The target is a DUF2794 domain-containing protein from Inquilinus limosus.

Target sequence: MSQVLDLSQIRRGRGRVYFNRGELGQLLGLYFDRVAAGEWRDYAIDHSVGIAVFSVFRHSHDRPLYGIAKTVGAQGTEYSVYEGKHRLSRSRVLAEVLELFERKLTLVRD

Starting nanobody, numbered sequentially along the chain: QVQLQESGGGLVQAGGSLRLSCAASGSNISDYPVGWYRQAPGKQREFVAISFDTLIKYAGSVKGRFTISRDNAKNTVYLQMNSLEPEDTAVYYCNVYKDGKHYWGQGTQVTVSA

Here is the predicted structure of the unmutated complex.
Amino acid sequence: MSQVLDLSQIRRGRGRVYFNRGELGQLLGLYFDRVAAGEWRDYAIDHSVGIAVFSVFRHSHDRPLYGIAKTVGAQGTEYSVYEGKHRLSRSRVLAEVLELFERKLTLVRD
Amino acid sequence: QVQLQESGGGLVQAGGSLRLSCAASGSNISDYPVGWYRQAPGKQREFVAISFDTLIKYAGSVKGRFTISRDNAKNTVYLQMNSLEPEDTAVYYCNVYKDGKHYWGQGTQVTVSA
Repeated sequence: MSQVLDLSQIRRGRGRVYFNRGELGQLLGLYFDRVAAGEWRDYAIDHSVGIAVFSVFRHSHDRPLYGIAKTVGAQGTEYSVYEGKHRLSRSRVLAEVLELFERKLTLVRD
Repeated sequence: QVQLQESGGGLVQAGGSLRLSCAASGSNISDYPVGWYRQAPGKQREFVAISFDTLIKYAGSVKGRFTISRDNAKNTVYLQMNSLEPEDTAVYYCNVYKDGKHYWGQGTQVTVSA
């Protein structure tokens, strides 16, 4: 059984959450750019009550390297990037959390 | 639940062309990510091309030479391979991601001779 991201701390809404076609396009675009760079090898998409997660893997049977989560709750939609239990980024705009992966285009900060 | 069957492989000389087909049955594939992968002897299976909605991406090694396309009326995906090189020799696999699962065909052999 593959290790999935720890979601115990995430507050959930009531309905099943899905990535829409635009969101999937953005996620798959990023994913396949990273596959072309040799960094990622597999992905999985999980839709659950209150949360959807796009997971990326170095190897098919390992822990996810990262998870990109969409949560829908009382305060609306939020996106987060996780590495294990650690939240690396969050925003109400998917493109903003995905900027984490654009390190060559992001200004380095101390 | 999705069955995929590749065809169109064969032996071709360098510089030649082949068109691979992937016929799907058991489910309509028009709304799902569909792609081509390949595996050469002794190597890991590698990404070649993907199609989803308006997204089309290629591996760097095939960009400009290979074209993925769909015929949704026939529930079929194609890979047009031009300017073939010996390094393109591999078994080519069609893939669909649907309902949390990757579906694979049995593969079609492409052999490019010098």

All structures and effects described here come from structure prediction, and none was measured in an experiment.

The first variant, L55->Y with Y97->H, gives a large predicted loss against the starting nanobody, its parent. In the parent, L55 in CDR2 rests on target L28 and G29, while Y97 in CDR3 lies along target strand residues Y43, A44 and I45 and hydrogen bonds to the I45 backbone. Histidine may be too short to do the same, but the variant cannot be placed reliably, and either mutation could be responsible.

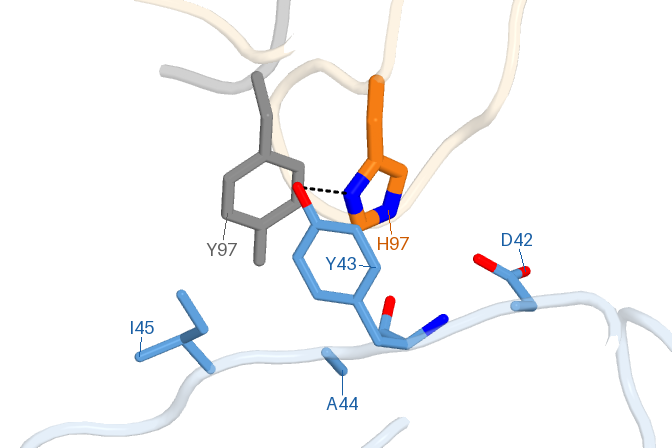
Y97->H beside target D42 to I45, with the old side chain in gray, the new one in orange and target residues in blue. Throughout, dashed lines are the polar contacts of just the one model drawn; the text counts only contacts that most of the models share.

I50->W and K57->T, both in CDR2, are strongly disfavored by the calculation. Both original side chains touch target F32, and K57 also forms a salt bridge with target D33. No dependable complex emerges, perhaps because tryptophan crowds the target helix while threonine gives up the charge pair.

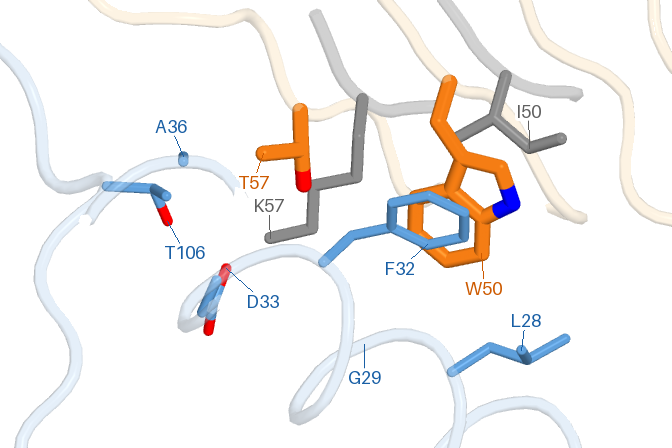
I50->W and K57->T near target L28, G29, F32 and D33.

With Y97->I and G100->Y in CDR3, predicted affinity is lower. The new Y100 reaches target Y18, I45 and H47 and hydrogen bonds to the backbone of target F19, and binder D31 gains a backbone hydrogen bond to target R21. However, I97 only grazes target Y43, and binder F52 leaves target L28. The added contacts apparently do not repay those given up.

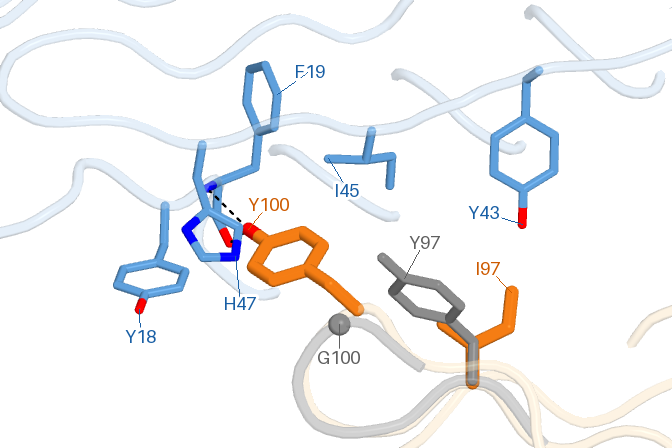
G100->Y and Y97->I with target Y18, F19, Y43, I45 and H47, the parent overlaid on the variant's pose.

Pairing P33->M in CDR1 with Y97->L brings a predicted loss. Methionine keeps proline's contact with target L28 and extends to target F32. Leucine retains only Y43 on the target strand and has no hydroxyl to offer the backbone, which plausibly outweighs the extra nonpolar contact.

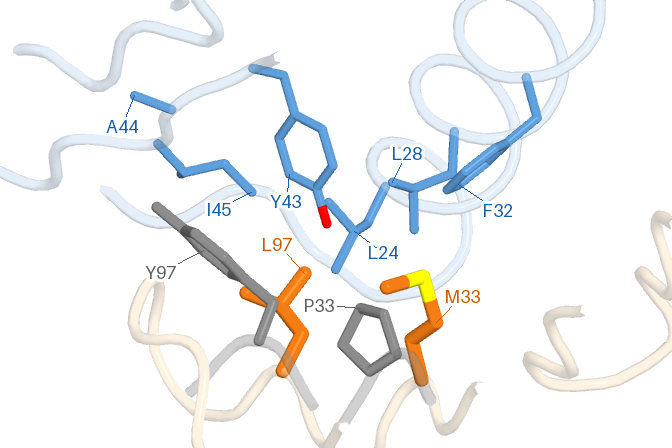
Y97->L and P33->M among target L28, F32 and Y43 to I45.

For D31->E in CDR1 with I50->Y, predicted affinity is much lower. The parent's D31 forms a salt bridge with target R21, and its I50 sits against target F32. Since glutamate preserves the charge, the bulky tyrosine is the likelier problem, though there is no trustworthy pose in which to check.

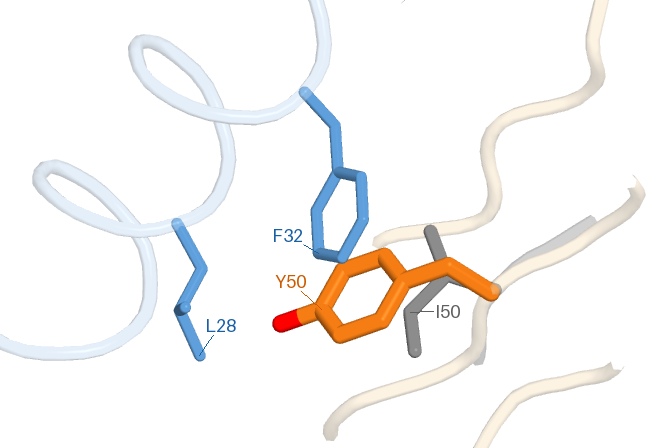
I50->Y next to target L28 and F32.

The calculation strongly disfavors D53->W in CDR2 combined with G100->W. In the parent, D53 lies against target R21 and pairs with its charge, while G100 just brushes target I45. The mutations remove that salt bridge and a flexible glycine while adding two large rings. Any of these could explain why the variant finds no settled position.

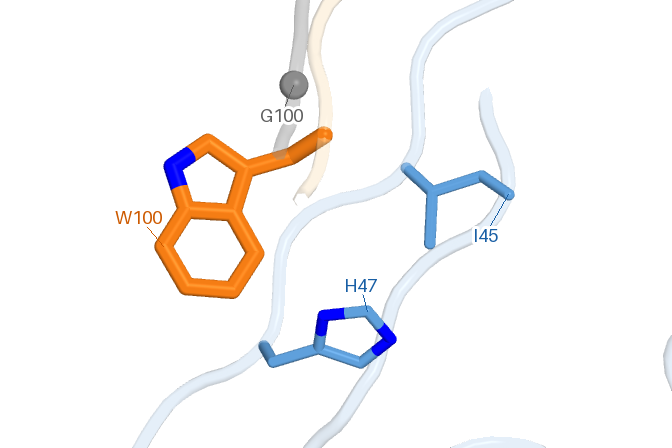
G100->W beside target I45 and H47.

I50->F together with L55->F produces a predicted loss. Binder F50 touches target L28 as well as F32, but binder F55 trades leucine's contacts with target L28 and G29 for one with G25. Both sites stay hydrophobic, which suggests that shape matters along this helix too.

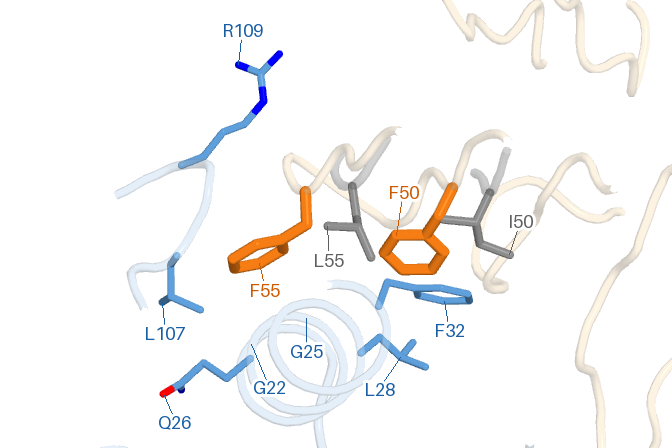
L55->F and I50->F with target G25, L28, F32 and their neighbors.

Y97->F with K101->A, both in CDR3, is a large predicted loss. The parent's K101 has no lasting contact with the target, whereas phenylalanine lacks the hydroxyl with which Y97 presumably bonds to the target I45 backbone. That points to the hydroxyl, but the variant's pose is uncertain and an indirect role for the lysine remains possible.

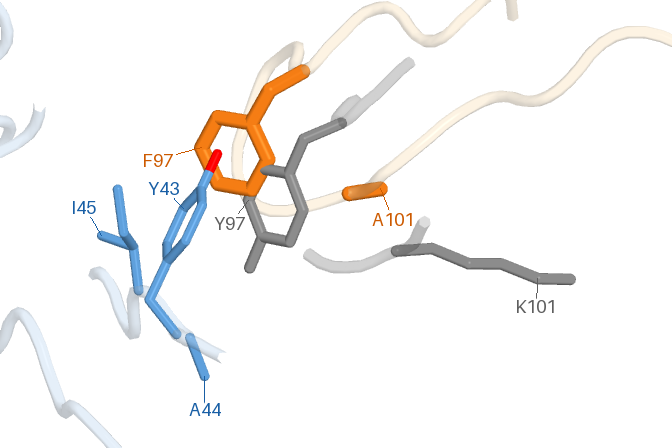
Y97->F and K101->A near target Y43, A44 and I45.

S30->D in CDR1 with F52->Y in CDR2 is favored by the calculation. Y52 keeps the ring's contacts with target L24, G25 and L28 and adds R21. A flat ring suits the space that a glycine leaves on a helix, and the hydroxyl may suit the nearby arginine. Binder position 30 makes no persistent contact before or after, although its new charge could contribute. This variant becomes the parent.

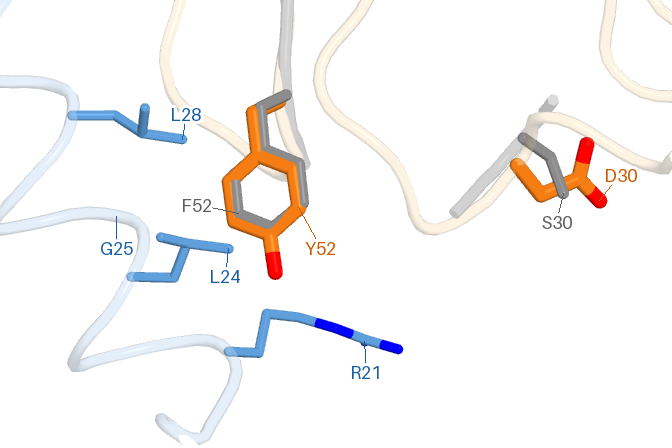
F52->Y and S30->D with target R21, L24, G25 and L28.

V34->M in CDR1 with I50->A yields a predicted gain. Alanine still touches target F32, binder position 34 stays out of the interface, and H102 in CDR3 gains a hydrogen bond to the backbone of target Y43. A smaller residue at 50 may let the nanobody seat better, consistent with the losses when rings are placed there, but its effect is not isolated. Both mutations are carried forward.

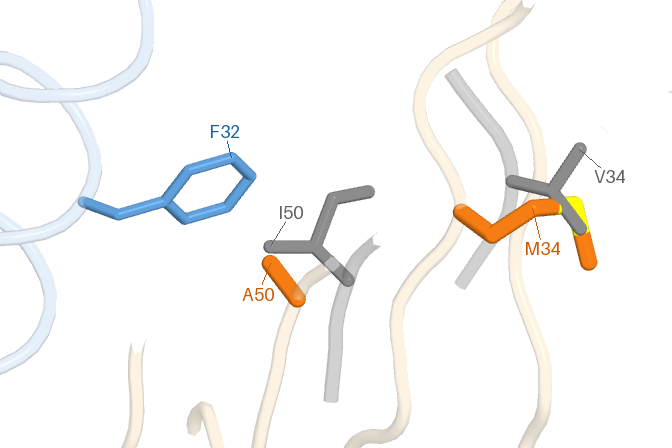
I50->A and V34->M shown with target F32.

Predicted affinity is far lower with Y52->L and Y97->F. The parent's Y52 covers four residues of the target helix, and its Y97 bonds to the target strand. Removing the ring from one and the hydroxyl from the other probably weakens both patches, and no credible binding geometry remains.

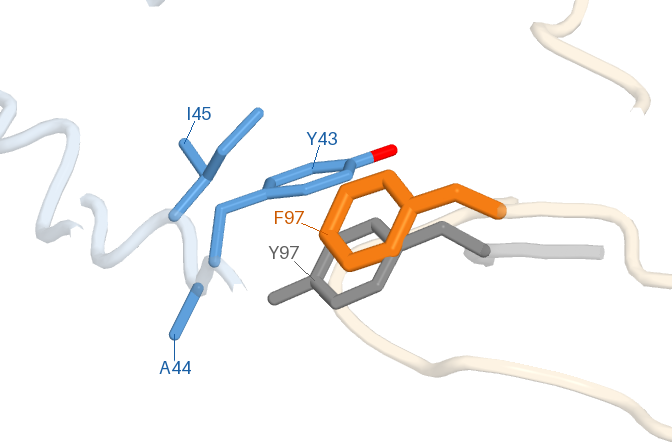
Y97->F against target Y43, A44 and I45.

The combination of Y52->E and L55->S is heavily disfavored by the calculation. Both parent residues help cover target L28, and between them they lie over target G25 and G29. A carboxylate and a small polar side chain seem poorly matched to this nonpolar surface, and the model cannot place the variant with confidence.

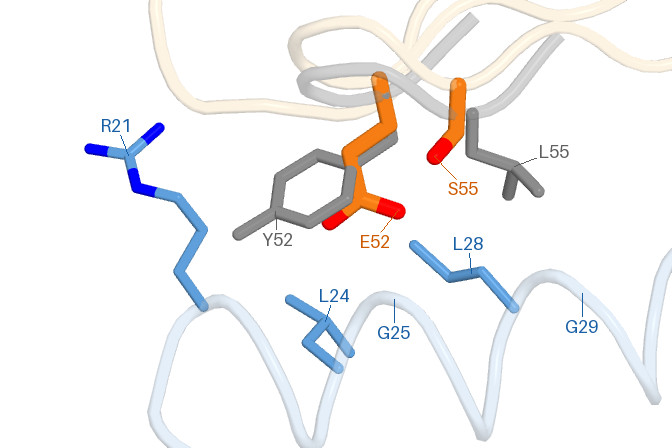
Y52->E and L55->S near target R21, L24, G25, L28 and G29, the variant overlaid on the parent's pose.

With I56->R and A59->V in CDR2, predicted affinity is higher. Neither residue at binder position 56 engages the target steadily, and valine, like alanine, only skims target A36. Binder H102 even loses its hydrogen bond to the target Y43 backbone, so the contacts do not explain the gain. This variant is the new parent.

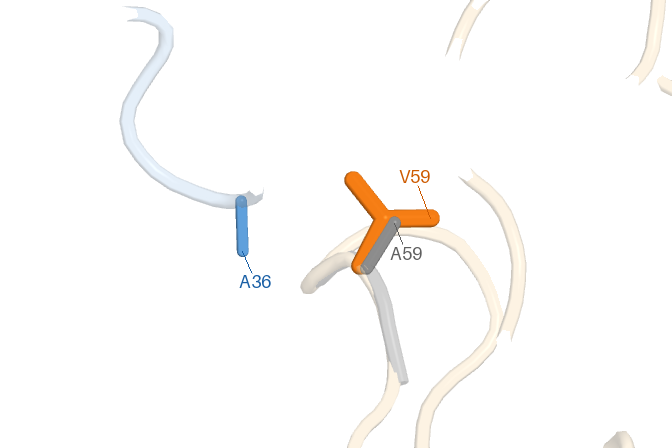
A59->V beside target A36.

A50->L plus Y52->V leads to a large predicted loss. Leucine restores bulk where the parent's alanine meets target F32, and valine is probably too short to span target R21 to L28 as tyrosine does. Both readings agree with earlier variants, but no reliable structure confirms either.

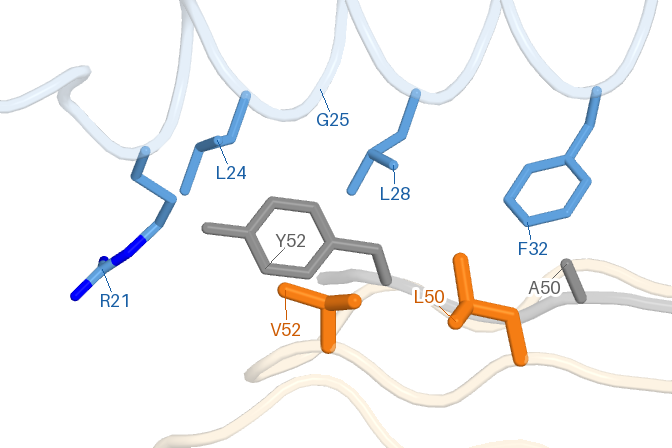
Y52->V and A50->L with target R21, L24, G25, L28 and F32.

The calculation disfavors D31->A with Y97->R. Alanine gives up the salt bridge to target R21. Arginine forms a new one with target D42 and both touches target Y43 and bonds to its backbone, but it loses target A44 and I45, and binder H102 no longer rests on Y43. The new charge pair seems insufficient compensation.

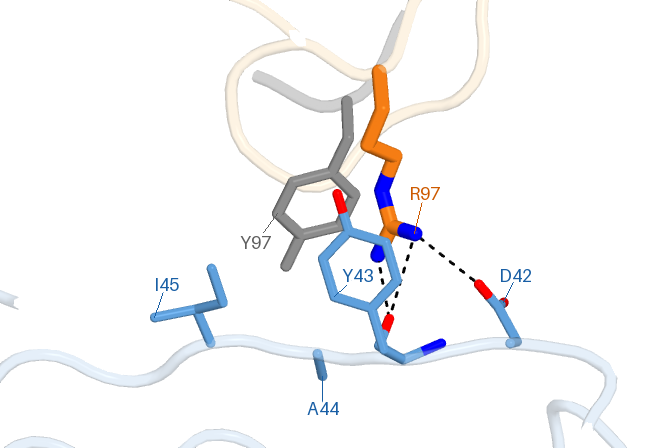
Y97->R along target D42, Y43, A44 and I45.

D53->V with V59->E leaves predicted affinity about the same. In this parent, D53 leans on target R21 without the salt bridge seen at the start, and valine supplies a similar contact. E59 remains at the fringe of target A36, and binder H102 regains its hydrogen bond to the target Y43 backbone. Neither mutation is kept.

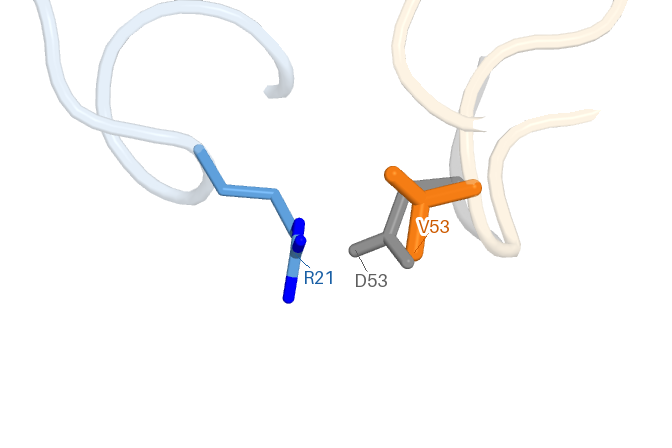
D53->V next to target R21.

The best design overall carries S30->D, V34->M, I50->A, F52->Y, I56->R and A59->V. It shows a large predicted gain over the start, and its interface is modelled with confidence.

Final sequence: QVQLQESGGGLVQAGGSLRLSCAASGSNIDDYPMGWYRQAPGKQREFVAASYDTLRKYVGSVKGRFTISRDNAKNTVYLQMNSLEPEDTAVYYCNVYKDGKHYWGQGTQVTVSA

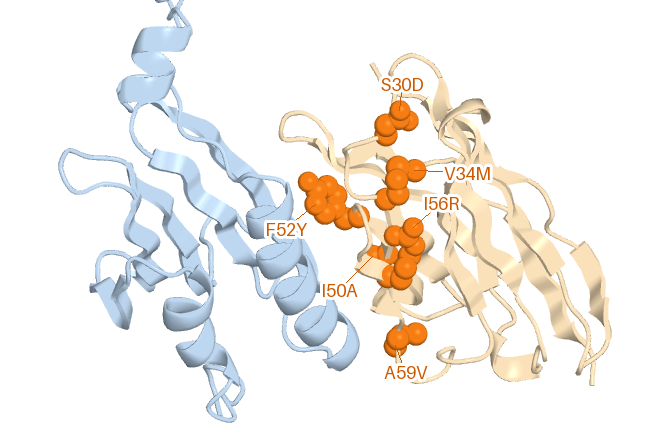
The whole final complex, with the target in pale blue, the binder in pale orange and side chains that differ from the start as orange spheres.

The predictions favor a binder that covers both the target's helix face and its strand. On the helix, they prefer an aromatic residue at binder position 52, with tyrosine in the best design, along with leucine at 55 and a small residue at 50. Binder P33 and framework F47 complete the nonpolar cover over target L28, F32, V35 and A36. Two salt bridges flank this patch, joining binder D31 to target R21 and binder K57 to target D33.

On the strand, they favor tyrosine at binder position 97, which combines ring packing with a hydrogen bond to the target I45 backbone. Binder Q44 and H102 add hydrogen bonds to target R41 and D42, respectively. Binder positions 53 and 59 appear more tolerant.

The predictions argue against bulk at 50, removing the ring at 52, replacing L55 or Y97, and giving up the flanking salt bridges. Because every variant changes two residues, these preferences for single positions are inferences.